User: The target is a protein containing a co-chaperone DjlA N-terminal domain, and the binder is an antibody Fv. Where do they meet?

Target: MQLSATDALVHVMVMAAVSDKDVTDREMDRFAALISRWPVFENFDIGRLPEVASSCVETVNKAGLDALLDQIAQTLEPRLQETAYAIAVEIATVDLTLNQEELRMLEMIRDAFSIDRLTTAAIETSARIRHRRL

Starting Fv: VH: QVQLVQSGAEMKKPGASVKVSCKASGYISPYNWIHWVRQAPGQGLEWMGWIDLNKGYTNYAQKFQDWVTMTRDTSINTAYMELRLRSDDTAVYYCARRIEDPYYSALADWGQGTLVTVSS VL: DIQMTQSPSFLSASVGDRVTITCRASQGISKNLAWYQQKPGKAPKLLIYAASTLQRGVPSRFGGSGSGTEFTLTISSLQPEDFATYYCQQLYDFPWTFGPGTKVEIK

Here is the predicted structure of the unmutated complex.
């Protein structure tokens, strides 16, 4: 099954979410907020979000993370792979504290995509700076 | 400036295969993909797919999925498009690269084209 | 797949005329549209990207506008060297697709 660019970006977003085993209502709210604000999603039908998120979980359970990441890398041109990584970091960086699973997930995404190291470092640094607390 | 140089014209029979090369030279951007576009005589442009020269990922338009194979040789920065030919595959085959723009895509650098003639 | 149409298919105009070519996408593509000029025997040449941004080296008489599903290419004062076929292309989602072309002849 071939993903559209926006569906592929949603799959990256869902993969980056840190939850025990399911997508929580809080996580779905965060996904919806990101989708409503980021220009890359301007033509995405938000009513499809539960369906696409469910499809992502199924694909991970059946084929694994590596297979899904390869499919996404074949769907997203490199400039959109950069956006995908930024989405993953945004979702993972709620408190600026990442657990081991989140760190491993971001590393797997980085390794699958064609993004230079200065760009990934800039994305990570920007997220830390933007999520600071007073 | 990126230069794309393609292999020369080919004449083939239906059922044969052709392998067109596209060598990229000059500055190589992080967007190291080669797109393939064809144009039948007197007809419009038709996007066939792309290959990532670095990772080897491919995306083929569904029409060509069973007929085309794209490969690359990273050591000489060259993409290849191999097509199993039918009688209606006479066309000029172009390789192209995207514009150096971080927000939008377009095909800015084009090879000179390779005429493939299929005759019975 | 996102289908692209162009109108007119063919036009004939005089040097100095203002020429407008229209391109329509079957779904919203935001500003992910390019225009190309192709002369016989030559590869296409990029004129406009991002719907309205003029490619470096392209004369200022070329302009583009539009967003979403409707786009136009305008040549403000047609020159003899503008005799060519013009194609639009959406670059929103794969497969990338071209319009069928508009052939411009000069009287």
């Amino acid at each position: 099954m071939q993903l559209s660019a926006t569906d592929a970006l949603v799959h990256v977003m869902v993969m980056a979410a840190v939850s025990d085993k399911d997508v929580t209502d809080r996580e779905m709210d965060r996904f919806a907020a990101l989708i409503s604000r980021w220009p890359v999603f301007e033509n995405f039908d938000i009513g499809r979000l539960p369906e696409v998120a469910s499809s992502c979980v199924e694909t991970v359970n059946k084929a694994g993370l590596d297979a899904l990441l390869d499919q996404i890398a074949q769907t997203l041109e490199p400039r959109l792979q950069e956006t995908a990584y930024a989405i993953a970091v945004e979702i993972a960086t709620v408190d600026l504290t990442l657990n081991q699973e989140e760190l491993r997930m971001l590393e797997m995404i980085r390794d699958a995509f064609s993004i230079d190291r200065l760009t990934t470092a800039a994305i990570e640094t920007s997220a830390r700076i933007r999520h600071r607390r007073l | 400036q990126v230069q794309l140089v393609q292999s020369g014209a080919e004449m083939k029979k239906p059922g044969a295969s052709v392998k067109v090369s596209c060598k990229a030279s000059g500055y190589i951007s992080p967007y190291n993909w080669i797109h393939w576009v064809r144009q039948a005589p007197g007809q419009g442009l038709e996007w066939m797919g792309w290959i990532d020269l670095n990772k080897g990922y491919t995306n083929y338009a569904q029409k060509f999925q069973d007929w085309v194979t794209m490969t690359r040789d990273t050591s000489i920065n060259t993409a290849y498009m191999e097509l199993r030919l039918r009688s209606d595959d006479t066309a000029v085959y172009y390789c192209a690269r995207r514009i150096e723009d971080p927000y939008y895509s377009a095909l800015a650098d084009w090879g000179q084209g390779t005429l493939v003639t299929v005759s019975s | 797949d996102i289908q692209m149409t162009q109108s007119p298919s063919f036009l004939s105009a005089s040097v100095g005329d203002r020429v407008t070519i229209t391109c329509r996408a079957s779904q919203g593509i935001s500003k992910n549209l390019a225009w190309y000029q192709q002369k016989p025997g030559k590869a296409p040449k990029l004129l406009i990207y991002a719907a309205s941004t003029l490619q470096r080296g392209v004369p200022s008489r070329f302009g583009g506008s539009g967003s979403g599903t409707e786009f136009t290419l305008t040549i403000s004062s047609l020159q003899p060297e503008d005799f060519a076929t013009y194609y639009c292309q959406q670059l929103y989602d794969f497969p990338w697709t071209f319009g069928p072309g508009t052939k411009v002849e000069i009287k």

Model: The site centres on the target's helices and connecting loop from Asp70 to Glu82, with further patches at Ser4 to Thr6, Glu42 and Asn43, and Asp111 to Asp116. Every structure and binding effect here is computed, not measured. H: and L: mark the antibody's heavy and light chains, and target residues have no prefix. Numbering is sequential along each chain.

User: H:Arg98 forms a salt bridge with Glu77 and lies near Arg79, while H:Ser105 hydrogen-bonds to Glu77. Does H:p.Arg98Ser + H:p.Ser105Ala, in CDR-H3, make a better or a worse binder?

Model: A far worse one, by prediction, with no reliable placement on the target. Losing both bonds to Glu77 probably outweighs any relief of repulsion from Arg79, though the substitutions cannot be judged separately. The starting design remains the template, the best so far and the base for each variant.

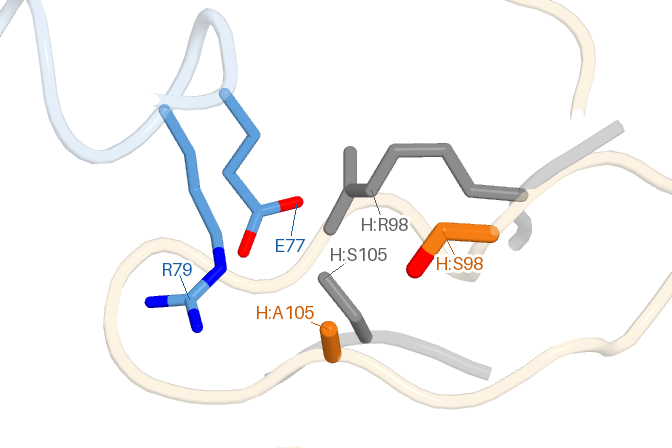
H:p.Arg98Ser + H:p.Ser105Ala beside Glu77 and Arg79, with old side chains gray, new ones orange and target residues blue. Only one of the repeated predictions is pictured each time, with dashes for its possible hydrogen bonds; the discussion ignores those that don't recur across predictions.

User: L:Asp93 in CDR-L3 rests against Ser4 and hydrogen-bonds to the Ala5 backbone. With L:p.Asp93Asn, is there a gain, a loss or no real change?

Model: A large predicted loss, and the new contacts are uncertain. Asparagine has nearly the same shape, which suggests that the carboxylate itself matters.

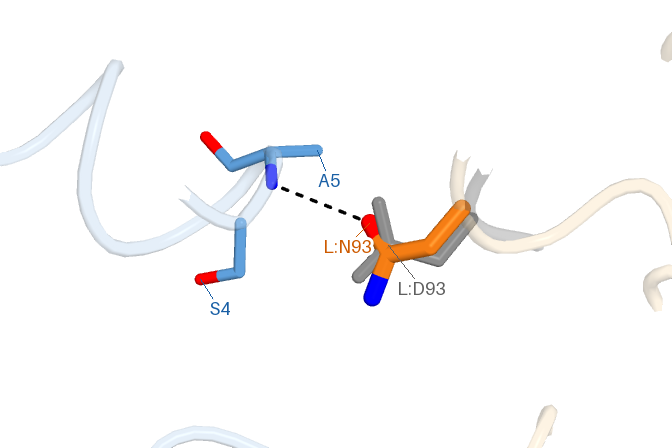
L:p.Asp93Asn beside Ser4 and Ala5.

User: Would you expect L:p.Asp93Leu, at that same contact with Ser4 and Ala5, to loosen the hold?

Model: Yes, the modelled hold loosens greatly, and no dependable arrangement emerges. Leucine's side chain cannot hydrogen-bond, and hydrophobic bulk apparently does not replace the carboxylate either.

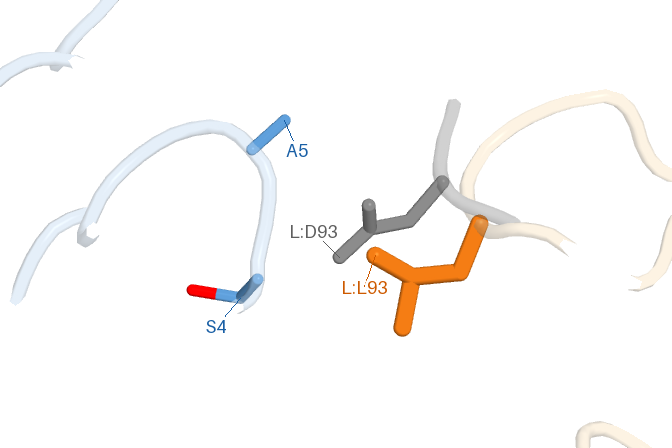
L:p.Asp93Leu beside Ser4 and Ala5.

User: H:p.Ser105His replaces the serine bonded to Glu77. Does the antibody attach better than before?

Model: No, it is predicted to attach far less well, with its position unresolved. An imidazole ring may be too large for the space the hydroxyl occupies.

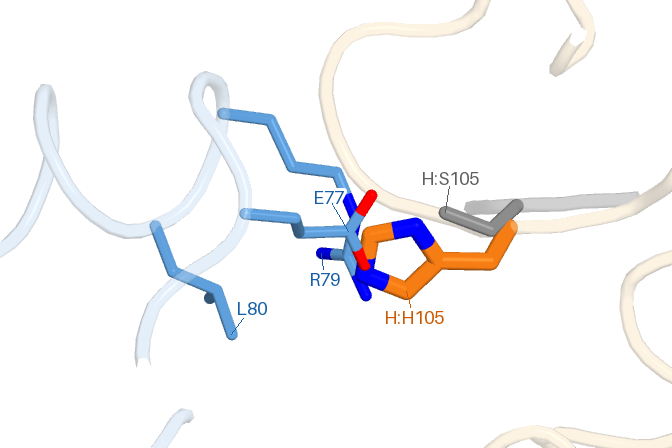
H:p.Ser105His laid onto the template's pose, with Glu77, Arg79 and Leu80.

User: H:Pro102 in CDR-H3 only grazes Arg79. Is H:p.Pro102Gly affinity-enhancing, affinity-reducing or affinity-neutral?

Model: Affinity-neutral in the prediction, so the template keeps proline. Glycine grazes Arg79 too, suggesting that neither the ring nor its rigidity contributes much here.

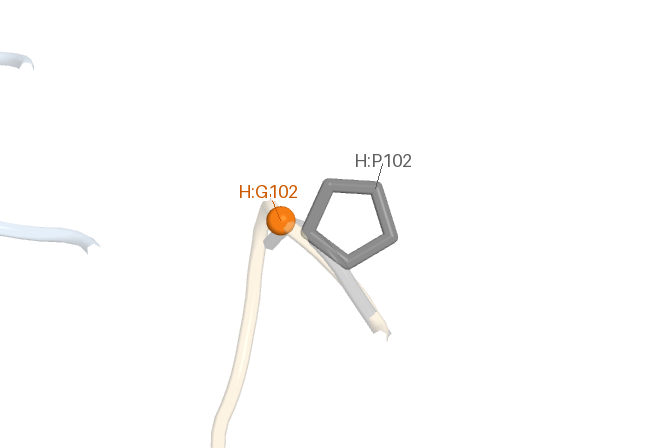
H:p.Pro102Gly, with no target residue close enough to be drawn.

User: H:Tyr57 in CDR-H2 lies against Asp70, Ala73 and Gln74, hydrogen-bonding to Asp70 and the Ala112 backbone. The backbone of L:Gly28 in CDR-L1 bonds to Asn43. Does H:p.Tyr57Val + L:p.Gly28Ile leave binding intact?

Model: No, computed binding is severely impaired, with no trustworthy complex. Valine probably cannot span the two target segments that tyrosine joins, but the light-chain substitution may also contribute.

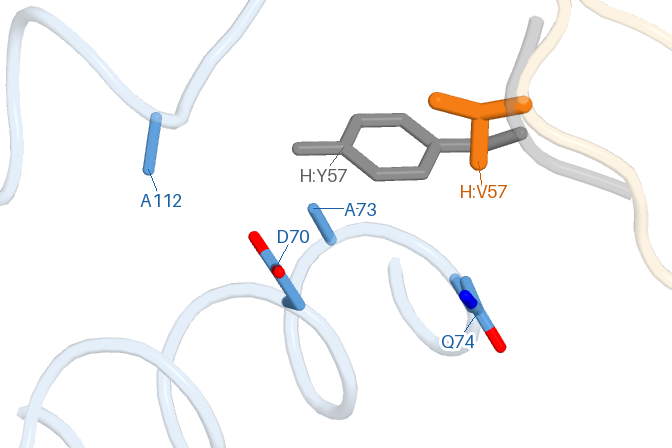
H:p.Tyr57Val laid onto the template's pose, with Asp70, Ala73, Gln74 and Ala112.

User: H:p.Tyr57Phe keeps the ring and removes the hydroxyl that bonds to Asp70 and Ala112. Is that a better or a worse binder?

Model: A far worse binder is predicted, and its contacts cannot be assigned. Since only the hydroxyl differs, its hydrogen bonds are probably central to this position's role.

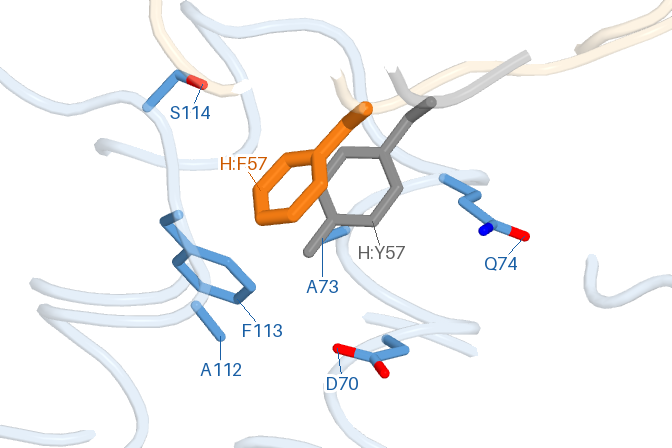
H:p.Tyr57Phe beside Asp70, Ala73, Gln74 and Ala112 to Ser114.

User: H:Tyr103 in CDR-H3 bonds to Arg79 through its own backbone, and L:Tyr92 in CDR-L3 leans on Asn43. Say we introduce H:p.Tyr103Trp + L:p.Tyr92Arg. Gain, loss or no real change?

Model: A large computed loss, without a credible bound arrangement. Tryptophan may crowd the loop, or arginine may be a poor replacement for the ring against Asn43. This pair does not separate those explanations.

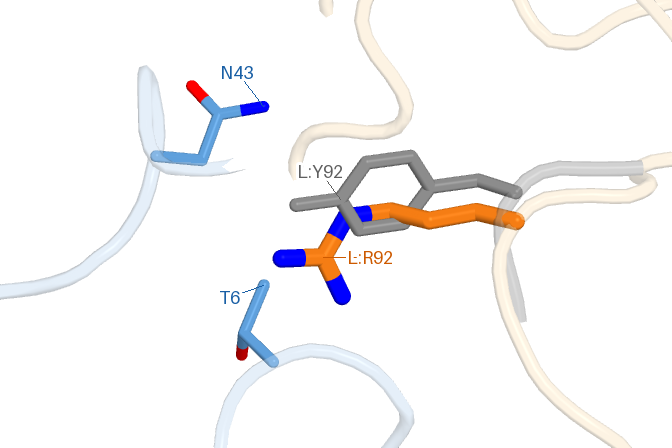
L:p.Tyr92Arg beside Thr6 and Asn43.

User: Would you expect H:p.Ser105Gln, again at the hydrogen bond to Glu77, to loosen the hold?

Model: Yes, the predicted hold is much looser, and the geometry is uncertain. Glutamine can donate hydrogen bonds, as histidine can, so polarity alone seems insufficient. The position probably needs a short side chain too.

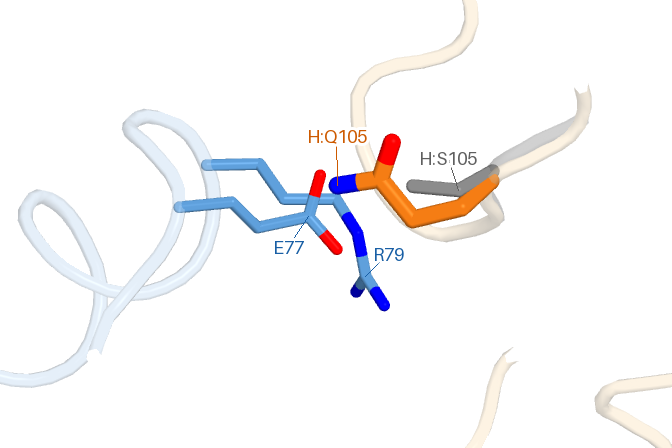
H:p.Ser105Gln laid onto the template's pose, with Glu77 and Arg79.

User: H:p.Tyr103Asp changes the residue whose backbone bonds to Arg79. Does the antibody attach better afterwards?

Model: Yes, it is predicted to attach far better, and this variant becomes the template. The backbone bond persists, and L:Trp96 gains contact with Glu77. A negative charge may ease the repulsion between Arg79 and H:Arg98, although no new salt bridge appears, so the contacts explain the size of the gain only partly.

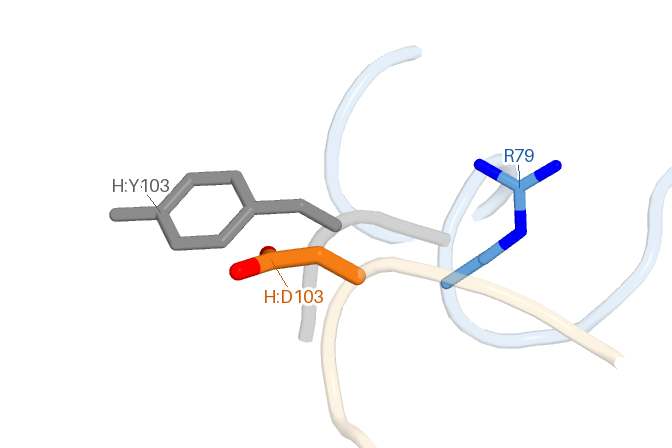
H:p.Tyr103Asp beside Arg79.

User: In this template, L:Gly28 just brushes Asn43. How would you categorise the effect of L:p.Gly28Val on affinity?

Model: Affinity-neutral, as modelled, so glycine stays. Valine also just brushes Asn43, while H:Tyr31 picks up a contact with Ser114 that brings no evident benefit. This edge of the interface seems to have room for a modest side chain without using it.

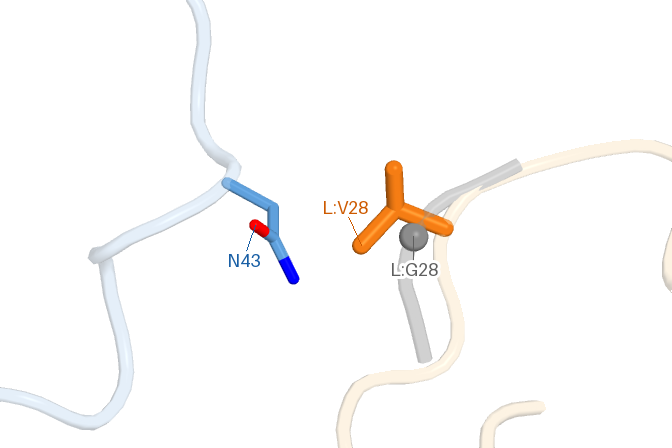
L:p.Gly28Val beside Asn43.

User: L:Ser30 in CDR-L1 hydrogen-bonds to Glu42. Does L:p.Ser30Gly leave binding intact?

Model: No, it impairs predicted binding, and the template keeps serine. Glycine loses the bond to Glu42 and makes only faint contact with Asn43. The missing hydroxyl is the likely cause, perhaps along with added loop flexibility.

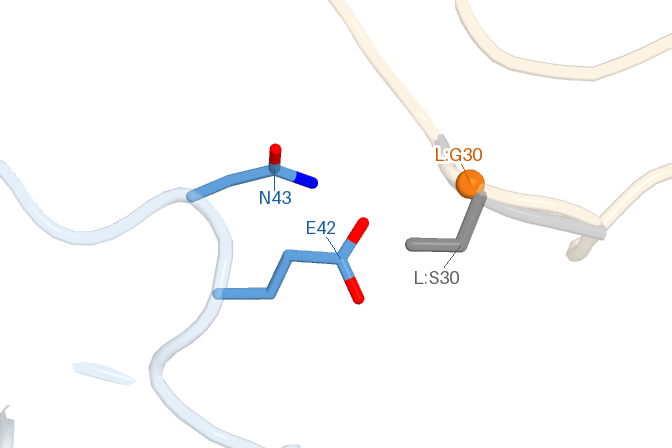
L:p.Ser30Gly beside Glu42 and Asn43.

User: H:Tyr31 in CDR-H1 sits against Pro78 and hydrogen-bonds to Glu82, while L:Phe94 in CDR-L3 rests on Thr75. Does H:p.Tyr31Arg + L:p.Phe94Thr make a better or a worse binder?

Model: A better binder, by prediction, and both substitutions enter the template. H:Arg31 keeps the Pro78 contact and forms a salt bridge with Glu82, whereas L:Thr94 leaves Thr75 and scarcely reaches Gln2. H:Trp50 trades contact with Gln74 for Glu77, and H:Tyr57 loses its bond to Ala112. The new charge pair plausibly drives the gain, but neither substitution is tested alone.

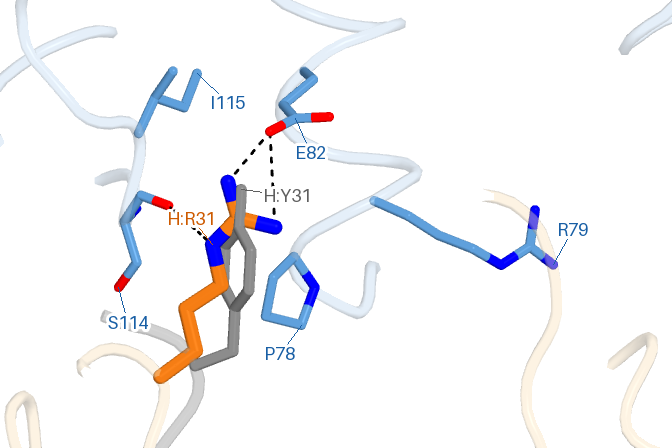
H:p.Tyr31Arg beside Pro78, Arg79, Glu82, Ser114 and Ile115.

User: H:Trp33 in CDR-H1 presses against Glu77 and Pro78. Say we introduce H:p.Trp33Leu. Gain, loss or no real change?

Model: A predicted gain, which is carried forward. Leucine keeps both contacts, H:Arg31 now touches Ile115, and H:Tyr57 regains its bond to the Ala112 backbone, though L:Asn32 loses a hydrogen bond to Arg79. The smaller hydrophobic side chain may let neighbouring residues settle closer to the target.

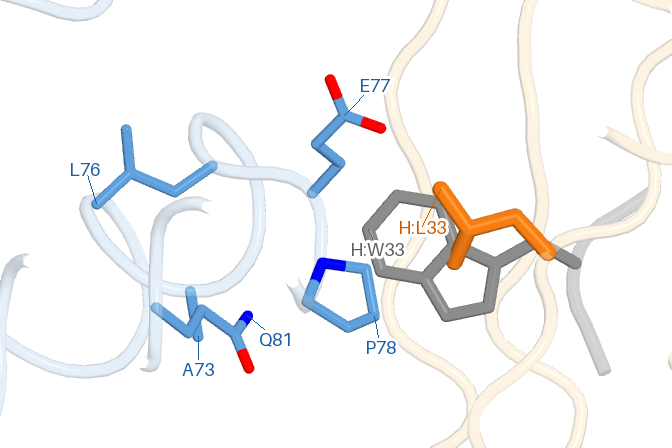
H:p.Trp33Leu beside Ala73, Leu76, Glu77, Pro78 and Gln81.

User: Which design is best overall?

Model: The one carrying H:p.Tyr31Arg + H:p.Trp33Leu + H:p.Tyr103Asp + L:p.Phe94Thr. It is predicted to bind far better than the starting Fv, and its interface is modelled with confidence.

Final Fv: VH: QVQLVQSGAEMKKPGASVKVSCKASGYISPRNLIHWVRQAPGQGLEWMGWIDLNKGYTNYAQKFQDWVTMTRDTSINTAYMELRLRSDDTAVYYCARRIEDPDYSALADWGQGTLVTVSS VL: DIQMTQSPSFLSASVGDRVTITCRASQGISKNLAWYQQKPGKAPKLLIYAASTLQRGVPSRFGGSGSGTEFTLTISSLQPEDFATYYCQQLYDTPWTFGPGTKVEIK

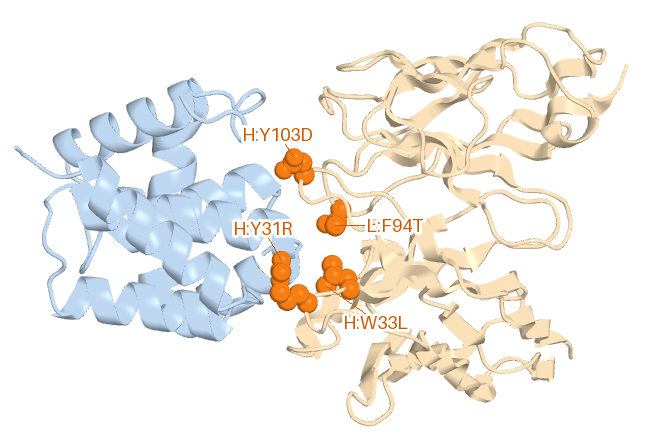
The whole final complex, with the target pale blue, the binder pale orange and the side chains that differ from the start as orange spheres.

User: What does this target want from a binder?

Model: The predictions favour complementary charges around Glu77 to Glu82. In the final design, H:Arg98 pairs with Glu77, H:Arg31 pairs with Glu82 and Asp116, and acidic H:Asp103 bonds to Arg79 through its backbone. Nonpolar support around Glu77 comes from H:Trp50, L:Trp96 and H:Leu33, where leucine is favoured over tryptophan.

They also favour precise polar contacts: H:Tyr57 linking Asp70 to Ala112, small H:Ser105 bonding to Glu77 and Arg79, L:Asp93 at the Ala5 backbone, and L:Ser30 at Glu42 and Asn43. They argue against removing those hydroxyls, enlarging H:Ser105 or neutralising L:Asp93. Keeping H:Arg98 and L:Tyr92 looks prudent, though that evidence comes only from paired substitutions.